The surface that this nanobody covers is largely helical: a patch of leucine, methionine, alanine, phenylalanine and isoleucine side chains, with glutamates and a lysine alongside. It belongs to a carrier domain-containing protein from the Parcubacteria group, and the sequence here may be just one domain of that protein.

Target: MKDAEVKLRKLLSDILKIAPDTITDDTSPETTESWDSFNGLMIAAELEKTYQVEFTMDEIITTKNVGDIKKNLRNHHIDI

Starting nanobody: EVQLVESGGGLVQAGGSLRLSCVASGILYSNYLYAWYRQPPGNERDWVATILKELTVYADSVKGRFTVSRDNAKNTLYLQMNSLEPEDTATYYCWDYYRDIWGQGTLVTVSS

In silico complex, binder last:
Amino acid sequence: MKDAEVKLRKLLSDILKIAPDTITDDTSPETTESWDSFNGLMIAAELEKTYQVEFTMDEIITTKNVGDIKKNLRNHHIDI
Amino acid sequence: EVQLVESGGGLVQAGGSLRLSCVASGILYSNYLYAWYRQPPGNERDWVATILKELTVYADSVKGRFTVSRDNAKNTLYLQMNSLEPEDTATYYCWDYYRDIWGQGTLVTVSS
Repeated sequence: MKDAEVKLRKLLSDILKIAPDTITDDTSPETTESWDSFNGLMIAAELEKTYQVEFTMDEIITTKNVGDIKKNLRNHHIDI
Repeated sequence: EVQLVESGGGLVQAGGSLRLSCVASGILYSNYLYAWYRQPPGNERDWVATILKELTVYADSVKGRFTVSRDNAKNTLYLQMNSLEPEDTATYYCWDYYRDIWGQGTLVTVSS
């Protein structure tokens, strides 16, 4: 598992209060009760802080699941 | 070091409105997360609203009544509070997530 994915799993686990090993690319607000609108913005802010990237508004509002997060990180040159 | 100072609190009757300000001594950045929290007397701080870039989200208890905004030219966050209810009585705090700093708070009292 790449270092960036380990960071992502820890970040999501800490905010969403879910076990890191339960996280898949399909993990989403629809599958995760704790992923509400408040925690969604916290995740976006924490991603920018952790990976030192700045997401566009379009990237934030079109994110539907963890797979989309990984895609956005890759677009910002993160090896994940 | 950046400081946050809230103002605009006071006594208002139920159904009334107030606008809170949070003035930063440093730059407010559009890519930073800022939030308003409130602490009712004898209770813990509760989340009220968050702004990140142009995205805003609200606690269910204030949705449709409160609006958070940011004026970066003035280094100021605002909380517009409409249709106030006695349960909105609290000390209101602004929070800068990235710097992890809080203001001292401003007291809002809503009388019935």

Residues are numbered sequentially along each chain, not by an antibody scheme. All structures and outcomes here are computed predictions, and none has been confirmed by experiment.

The first variant, L33I in CDR1, has far lower predicted affinity than the starting design. The binder's L33 lies against target L41, M42 and A45, whereas with isoleucine the model cannot place the nanobody with confidence. Isoleucine is as large and as hydrophobic as leucine, but it branches at the beta carbon, next to the backbone, so the likely problem is shape.

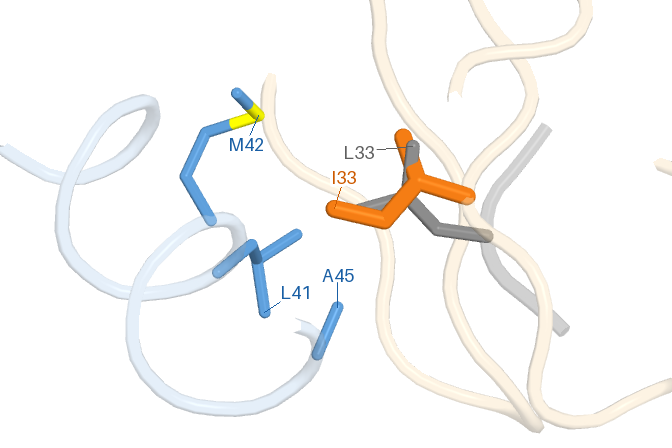
L33I beside target L41, M42 and A45, with the old side chain in gray, the new one in orange and the target's residues in blue. Here and below, any dashes link polar atoms that lie close in one sampled model; a bond that most other predictions lack is treated as absent in the text.

L52I makes the same replacement in CDR2 and brings a large predicted loss. In the starting design, binder L52 rests on target L41, A44 and A45; the variant has no reliable docked arrangement. Alanines leave a low, flat stretch on a helix, and a side chain with its bulk near its own backbone may cover that stretch poorly.

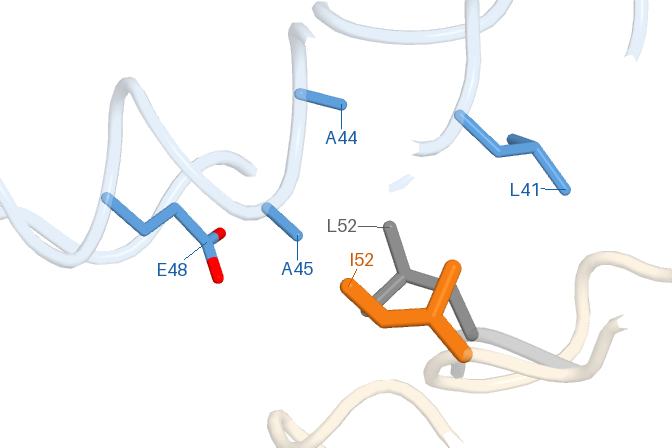
L52I with target L41, A44, A45 and E48.

With L33Q, the nanobody is less likely to bind, by the model. Glutamine puts a polar amide where leucine meets target L41, M42 and A45, and the placement of the binder again becomes uncertain. Taken with L33I, this suggests that the position needs both the nonpolar character and the shape of leucine.

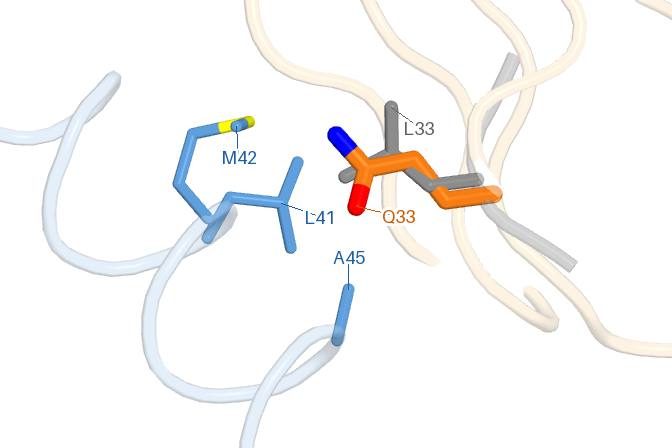
L33Q near target L41, M42 and A45.

L52N lowers predicted affinity sharply. Asparagine branches at the same point as leucine, but its amide is costly to bury without hydrogen-bond partners, which the side chains of target L41, A44 and A45 cannot supply. This is an inference from chemistry, since the variant yields no dependable complex to inspect.

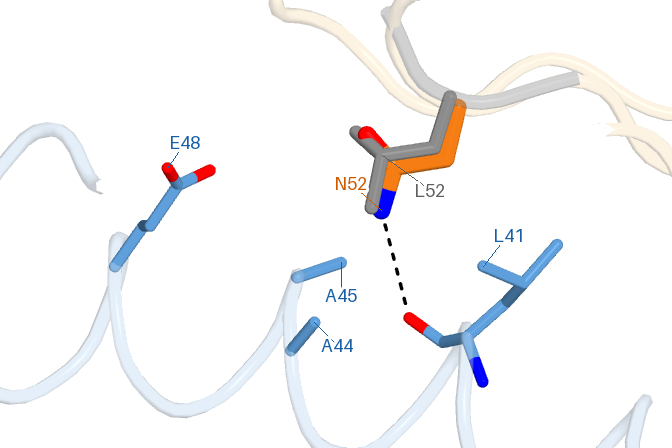
L52N alongside target L41, A44, A45 and E48.

V57T, in CDR2, leaves predicted affinity about the same. Threonine has nearly the shape of valine, with a hydroxyl in place of a methyl, and both touch target S37 and L41. The position seems to tolerate some polarity when size is preserved. The starting design remains the running best.

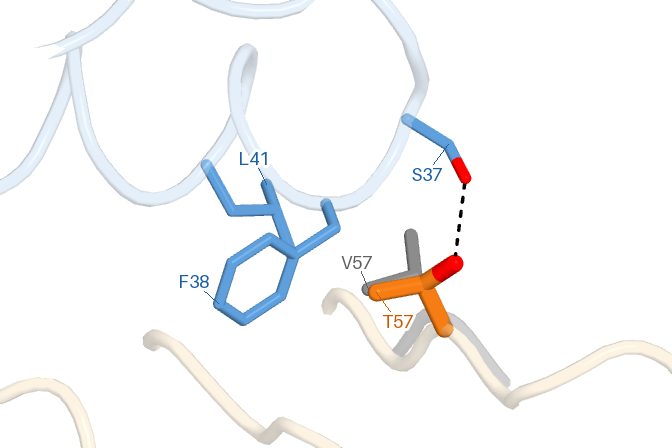
V57T with target S37, F38 and L41.

Y97D, in CDR3, gives a predicted gain and becomes the running best. The binder's tyrosine lies against target M42 and A45 and forms a hydrogen bond with target E46. Aspartate keeps contact with M42, gives up the rest, and places a negative charge near that of E46, which would ordinarily be unfavorable. The contacts do not explain this gain.

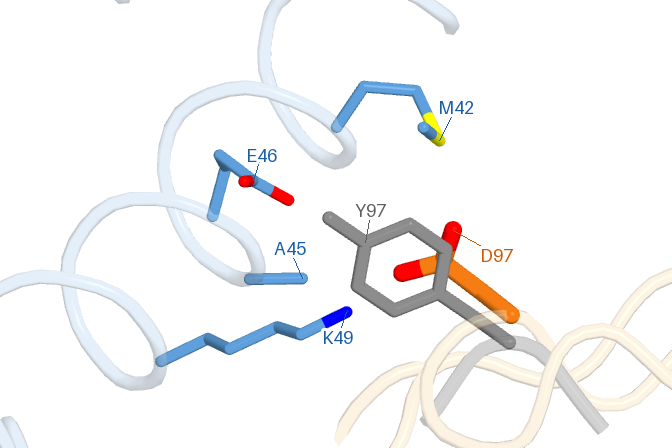
Y97D among target M42, A45, E46 and K49.

Made on the design that now carries D97, L55Y leaves the nanobody much less likely to bind, by the model. This CDR2 leucine sits among target L41, M57, I60 and I61. Tyrosine keeps all of those neighbors and even adds a hydrogen bond to the backbone of target M57, so lost contacts are not the explanation. The large, rigid ring may simply fit this hydrophobic site less well. An added hydrogen bond does not guarantee a better interface.

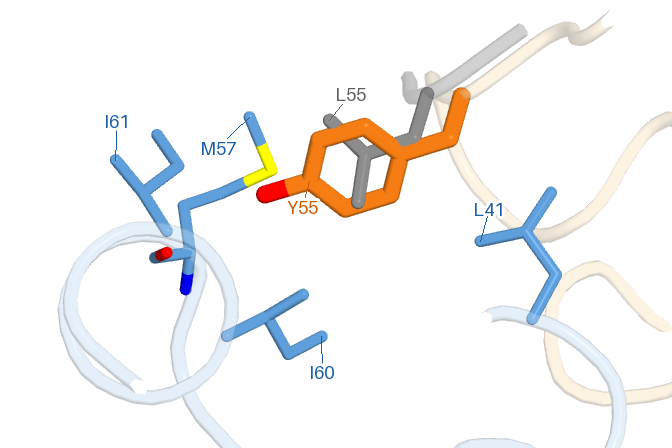
L55Y beside target L41, M57, I60 and I61.

Predicted affinity is lower for L52V. In the running best, binder L52 touches target L41 and A45, while the shorter valine reaches only L41. Valine is also beta-branched, like isoleucine, which supports the idea that this position needs nonpolar bulk farther out from the backbone.

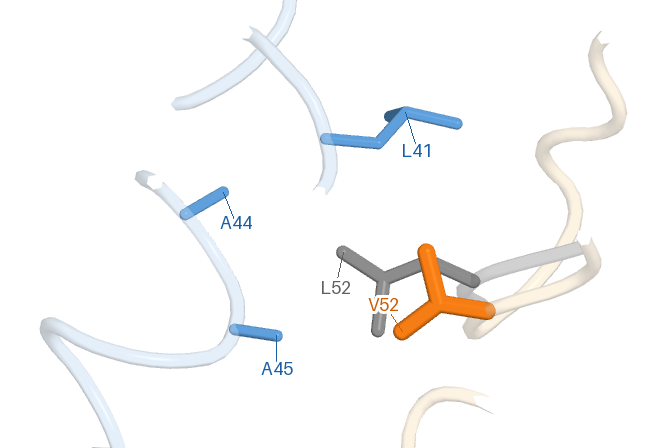
L52V with target L41, A44 and A45.

L52F raises predicted affinity and joins Y97D in the running best. Phenylalanine retains the leucine's contacts with target L41 and A45 and also covers target A44. A flat ring plausibly suits the flat alanine surface. It also meets the needs suggested by the earlier variants here, being nonpolar, long enough and unbranched at the beta carbon.

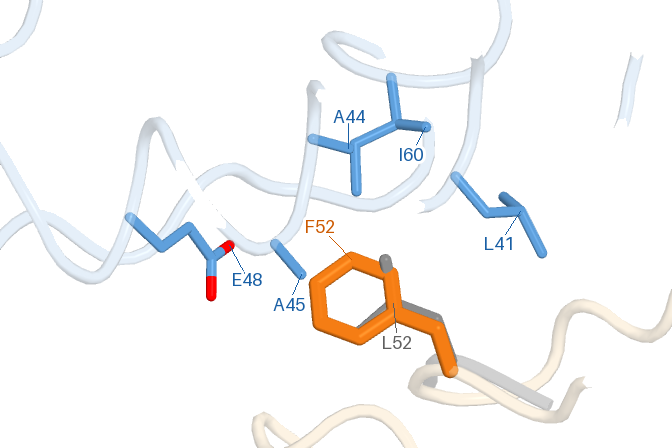
L52F near target L41, A44, A45, E48 and I60.

F52I produces a large predicted loss against this new running best. Isoleucine still meets target L41 and A45 but no longer covers A44. It has now fared badly in place of both leucine and phenylalanine, so hydrophobicity alone appears insufficient at this position, and F52 stays.

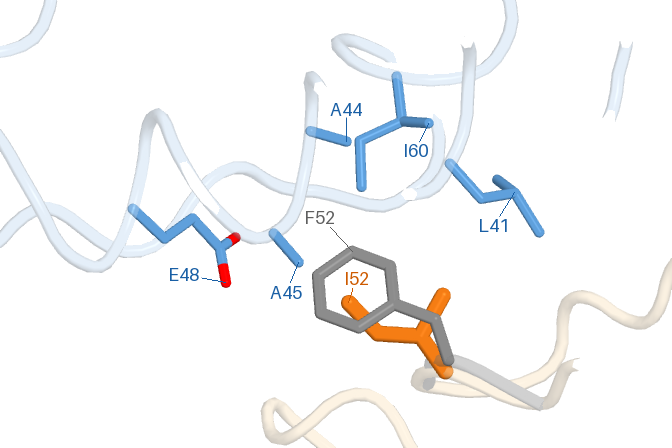
F52I with target L41, A44, A45, E48 and I60.

With T50L in CDR2, the nanobody is more likely to bind, by the model, and the replacement is carried forward with Y97D and L52F. Threonine touches only target L41, whereas leucine also reaches target F38. Nearby, binder F52 gains contact with target E48. Exchanging a short polar side chain for a longer nonpolar one probably fills space at the hydrophobic patch, and may help the neighboring ring settle.

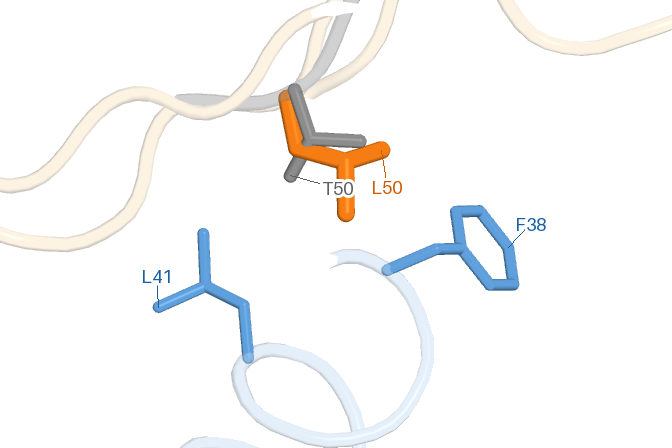
T50L beside target F38 and L41.

V57M has far lower predicted affinity than the running best. The binder's new methionine keeps the valine's contacts with target S37 and L41 and extends to target F38, but other parts of the interface suffer. Binder N31 loses its hydrogen bond to target E54, and binder F52 comes away from target L41 and E48. Since the valine-sized threonine is tolerated, the likely cause is excess length that shifts the nanobody on the target.

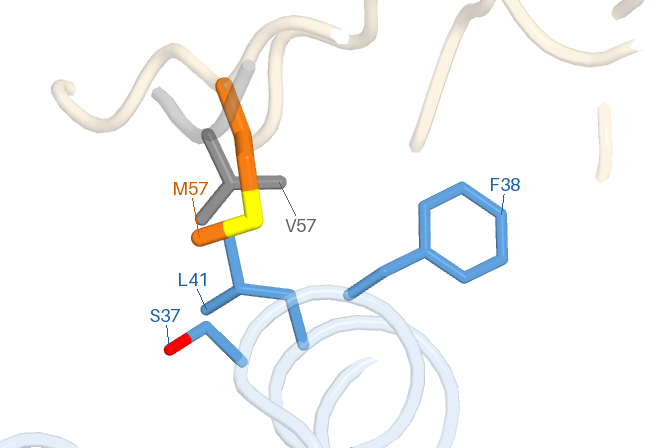
V57M with target S37, F38 and L41.

E54Q, in the binder's CDR2, brings neither a predicted gain nor a loss, and is not kept. Glutamate and glutamine both lie against target M57. They have similar shapes and differ mainly in charge, so the negative charge seems to matter little here.

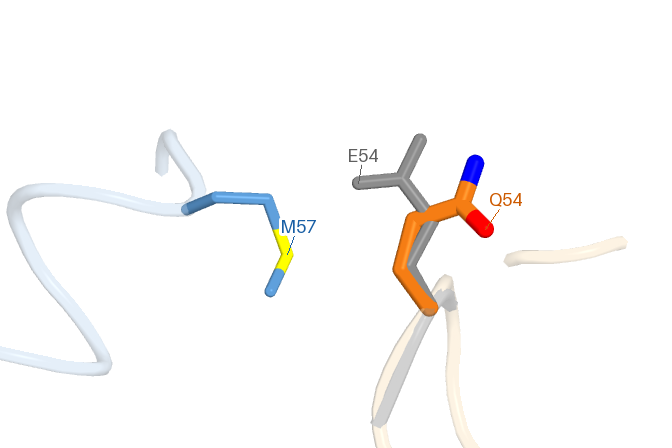
Binder replacement E54Q next to target M57.

L50F makes binding much less likely, by the model. Phenylalanine touches target F38 and L41, as leucine does, and reaches on to target M42. At the same time, binder L33 loses its own contact with M42, and the hydrogen bond from binder N31 to target E54 disappears. The ring appears to intrude on space that L33 uses. Threonine, leucine and phenylalanine together point to a preference for an intermediate size at position 50.

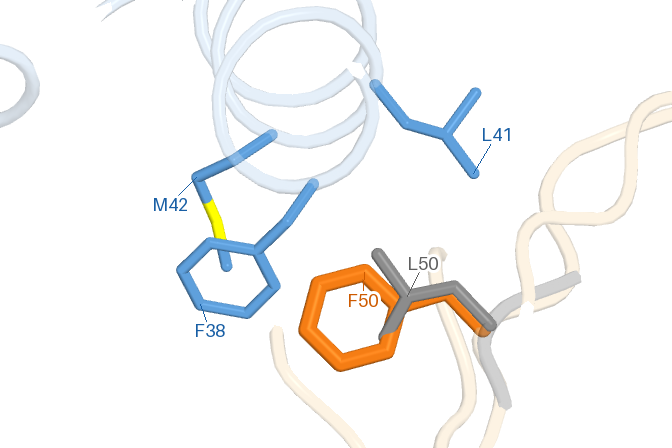
L50F among target F38, L41 and M42.

F52I, tried now with L50 in place, again causes a steep drop in predicted affinity. The phenylalanine spans target L41, A44, A45 and E48, while isoleucine keeps only L41 and A45. Binder N31 also loses its hydrogen bond to target E54. The added packing at position 50 does not seem to make the ring dispensable.

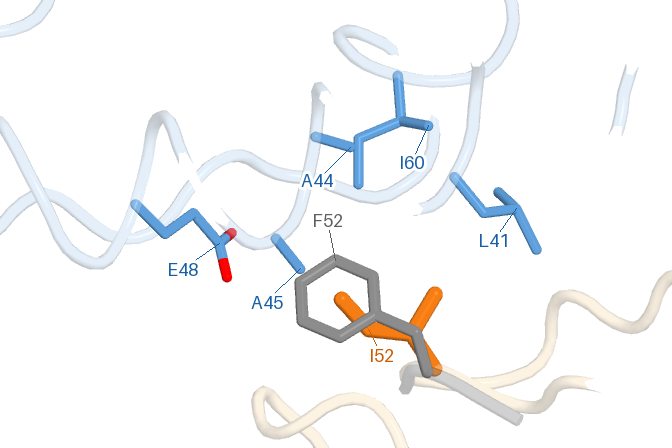
F52I alongside target L41, A44, A45, E48 and I60.

For Y98N in CDR3, predicted affinity is essentially unchanged, and the running best stands. The binder's tyrosine rests against target K49, with a backbone hydrogen bond to the same residue. Asparagine only grazes that lysine, but binder D97 now forms a salt bridge with it. The new interaction may offset those that are lost.

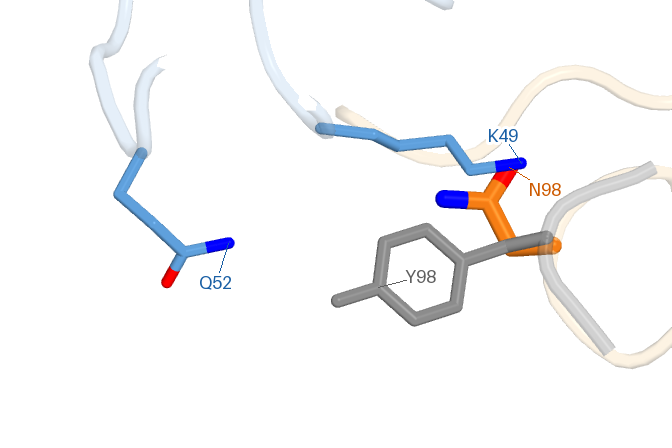
Y98N with target K49 and Q52.

The best design overall is T50L+L52F+Y97D. Its predicted affinity is far higher than that of the starting nanobody, and its interface is modelled with confidence.

Final nanobody: EVQLVESGGGLVQAGGSLRLSCVASGILYSNYLYAWYRQPPGNERDWVALIFKELTVYADSVKGRFTVSRDNAKNTLYLQMNSLEPEDTATYYCWDDYRDIWGQGTLVTVSS

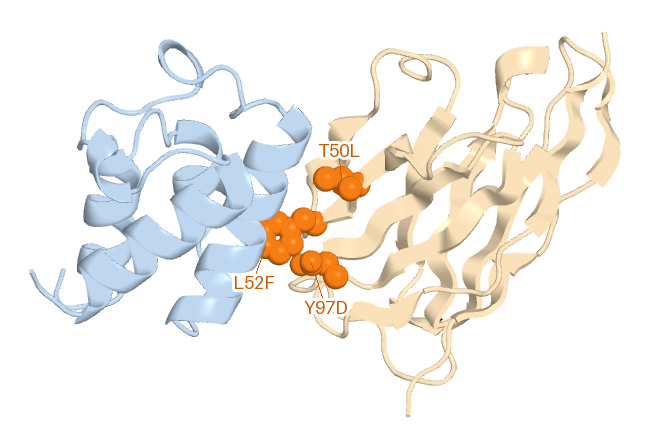
The whole final complex, with the target in pale blue, the binder in pale orange and the side chains that differ from the start as orange spheres.

For this target, the predictions favor closely fitted nonpolar side chains around target L41, supplied mostly by CDR2. Binder position 52 does best with phenylalanine lying across target A44 and A45. Leucine is preferred at binder position 50, facing target F38; at 33, facing target M42 and A45; and at 55, facing target M57 and I60. Binder position 57 calls for something small, either valine or threonine. Binder W47 and W95 cover target F38 and M42, binder K53 forms a salt bridge with target E48, and binder N31 makes a hydrogen bond to target E54, although no variant replaces these residues.

The predictions are more permissive at binder positions 54 and 98, which accept glutamine and asparagine respectively, and they prefer aspartate to tyrosine at 97 for reasons the contacts leave open. They argue against beta-branched or polar side chains at 33 and 52, and against oversized ones at 50, 55 and 57, even when the larger residue adds contacts of its own.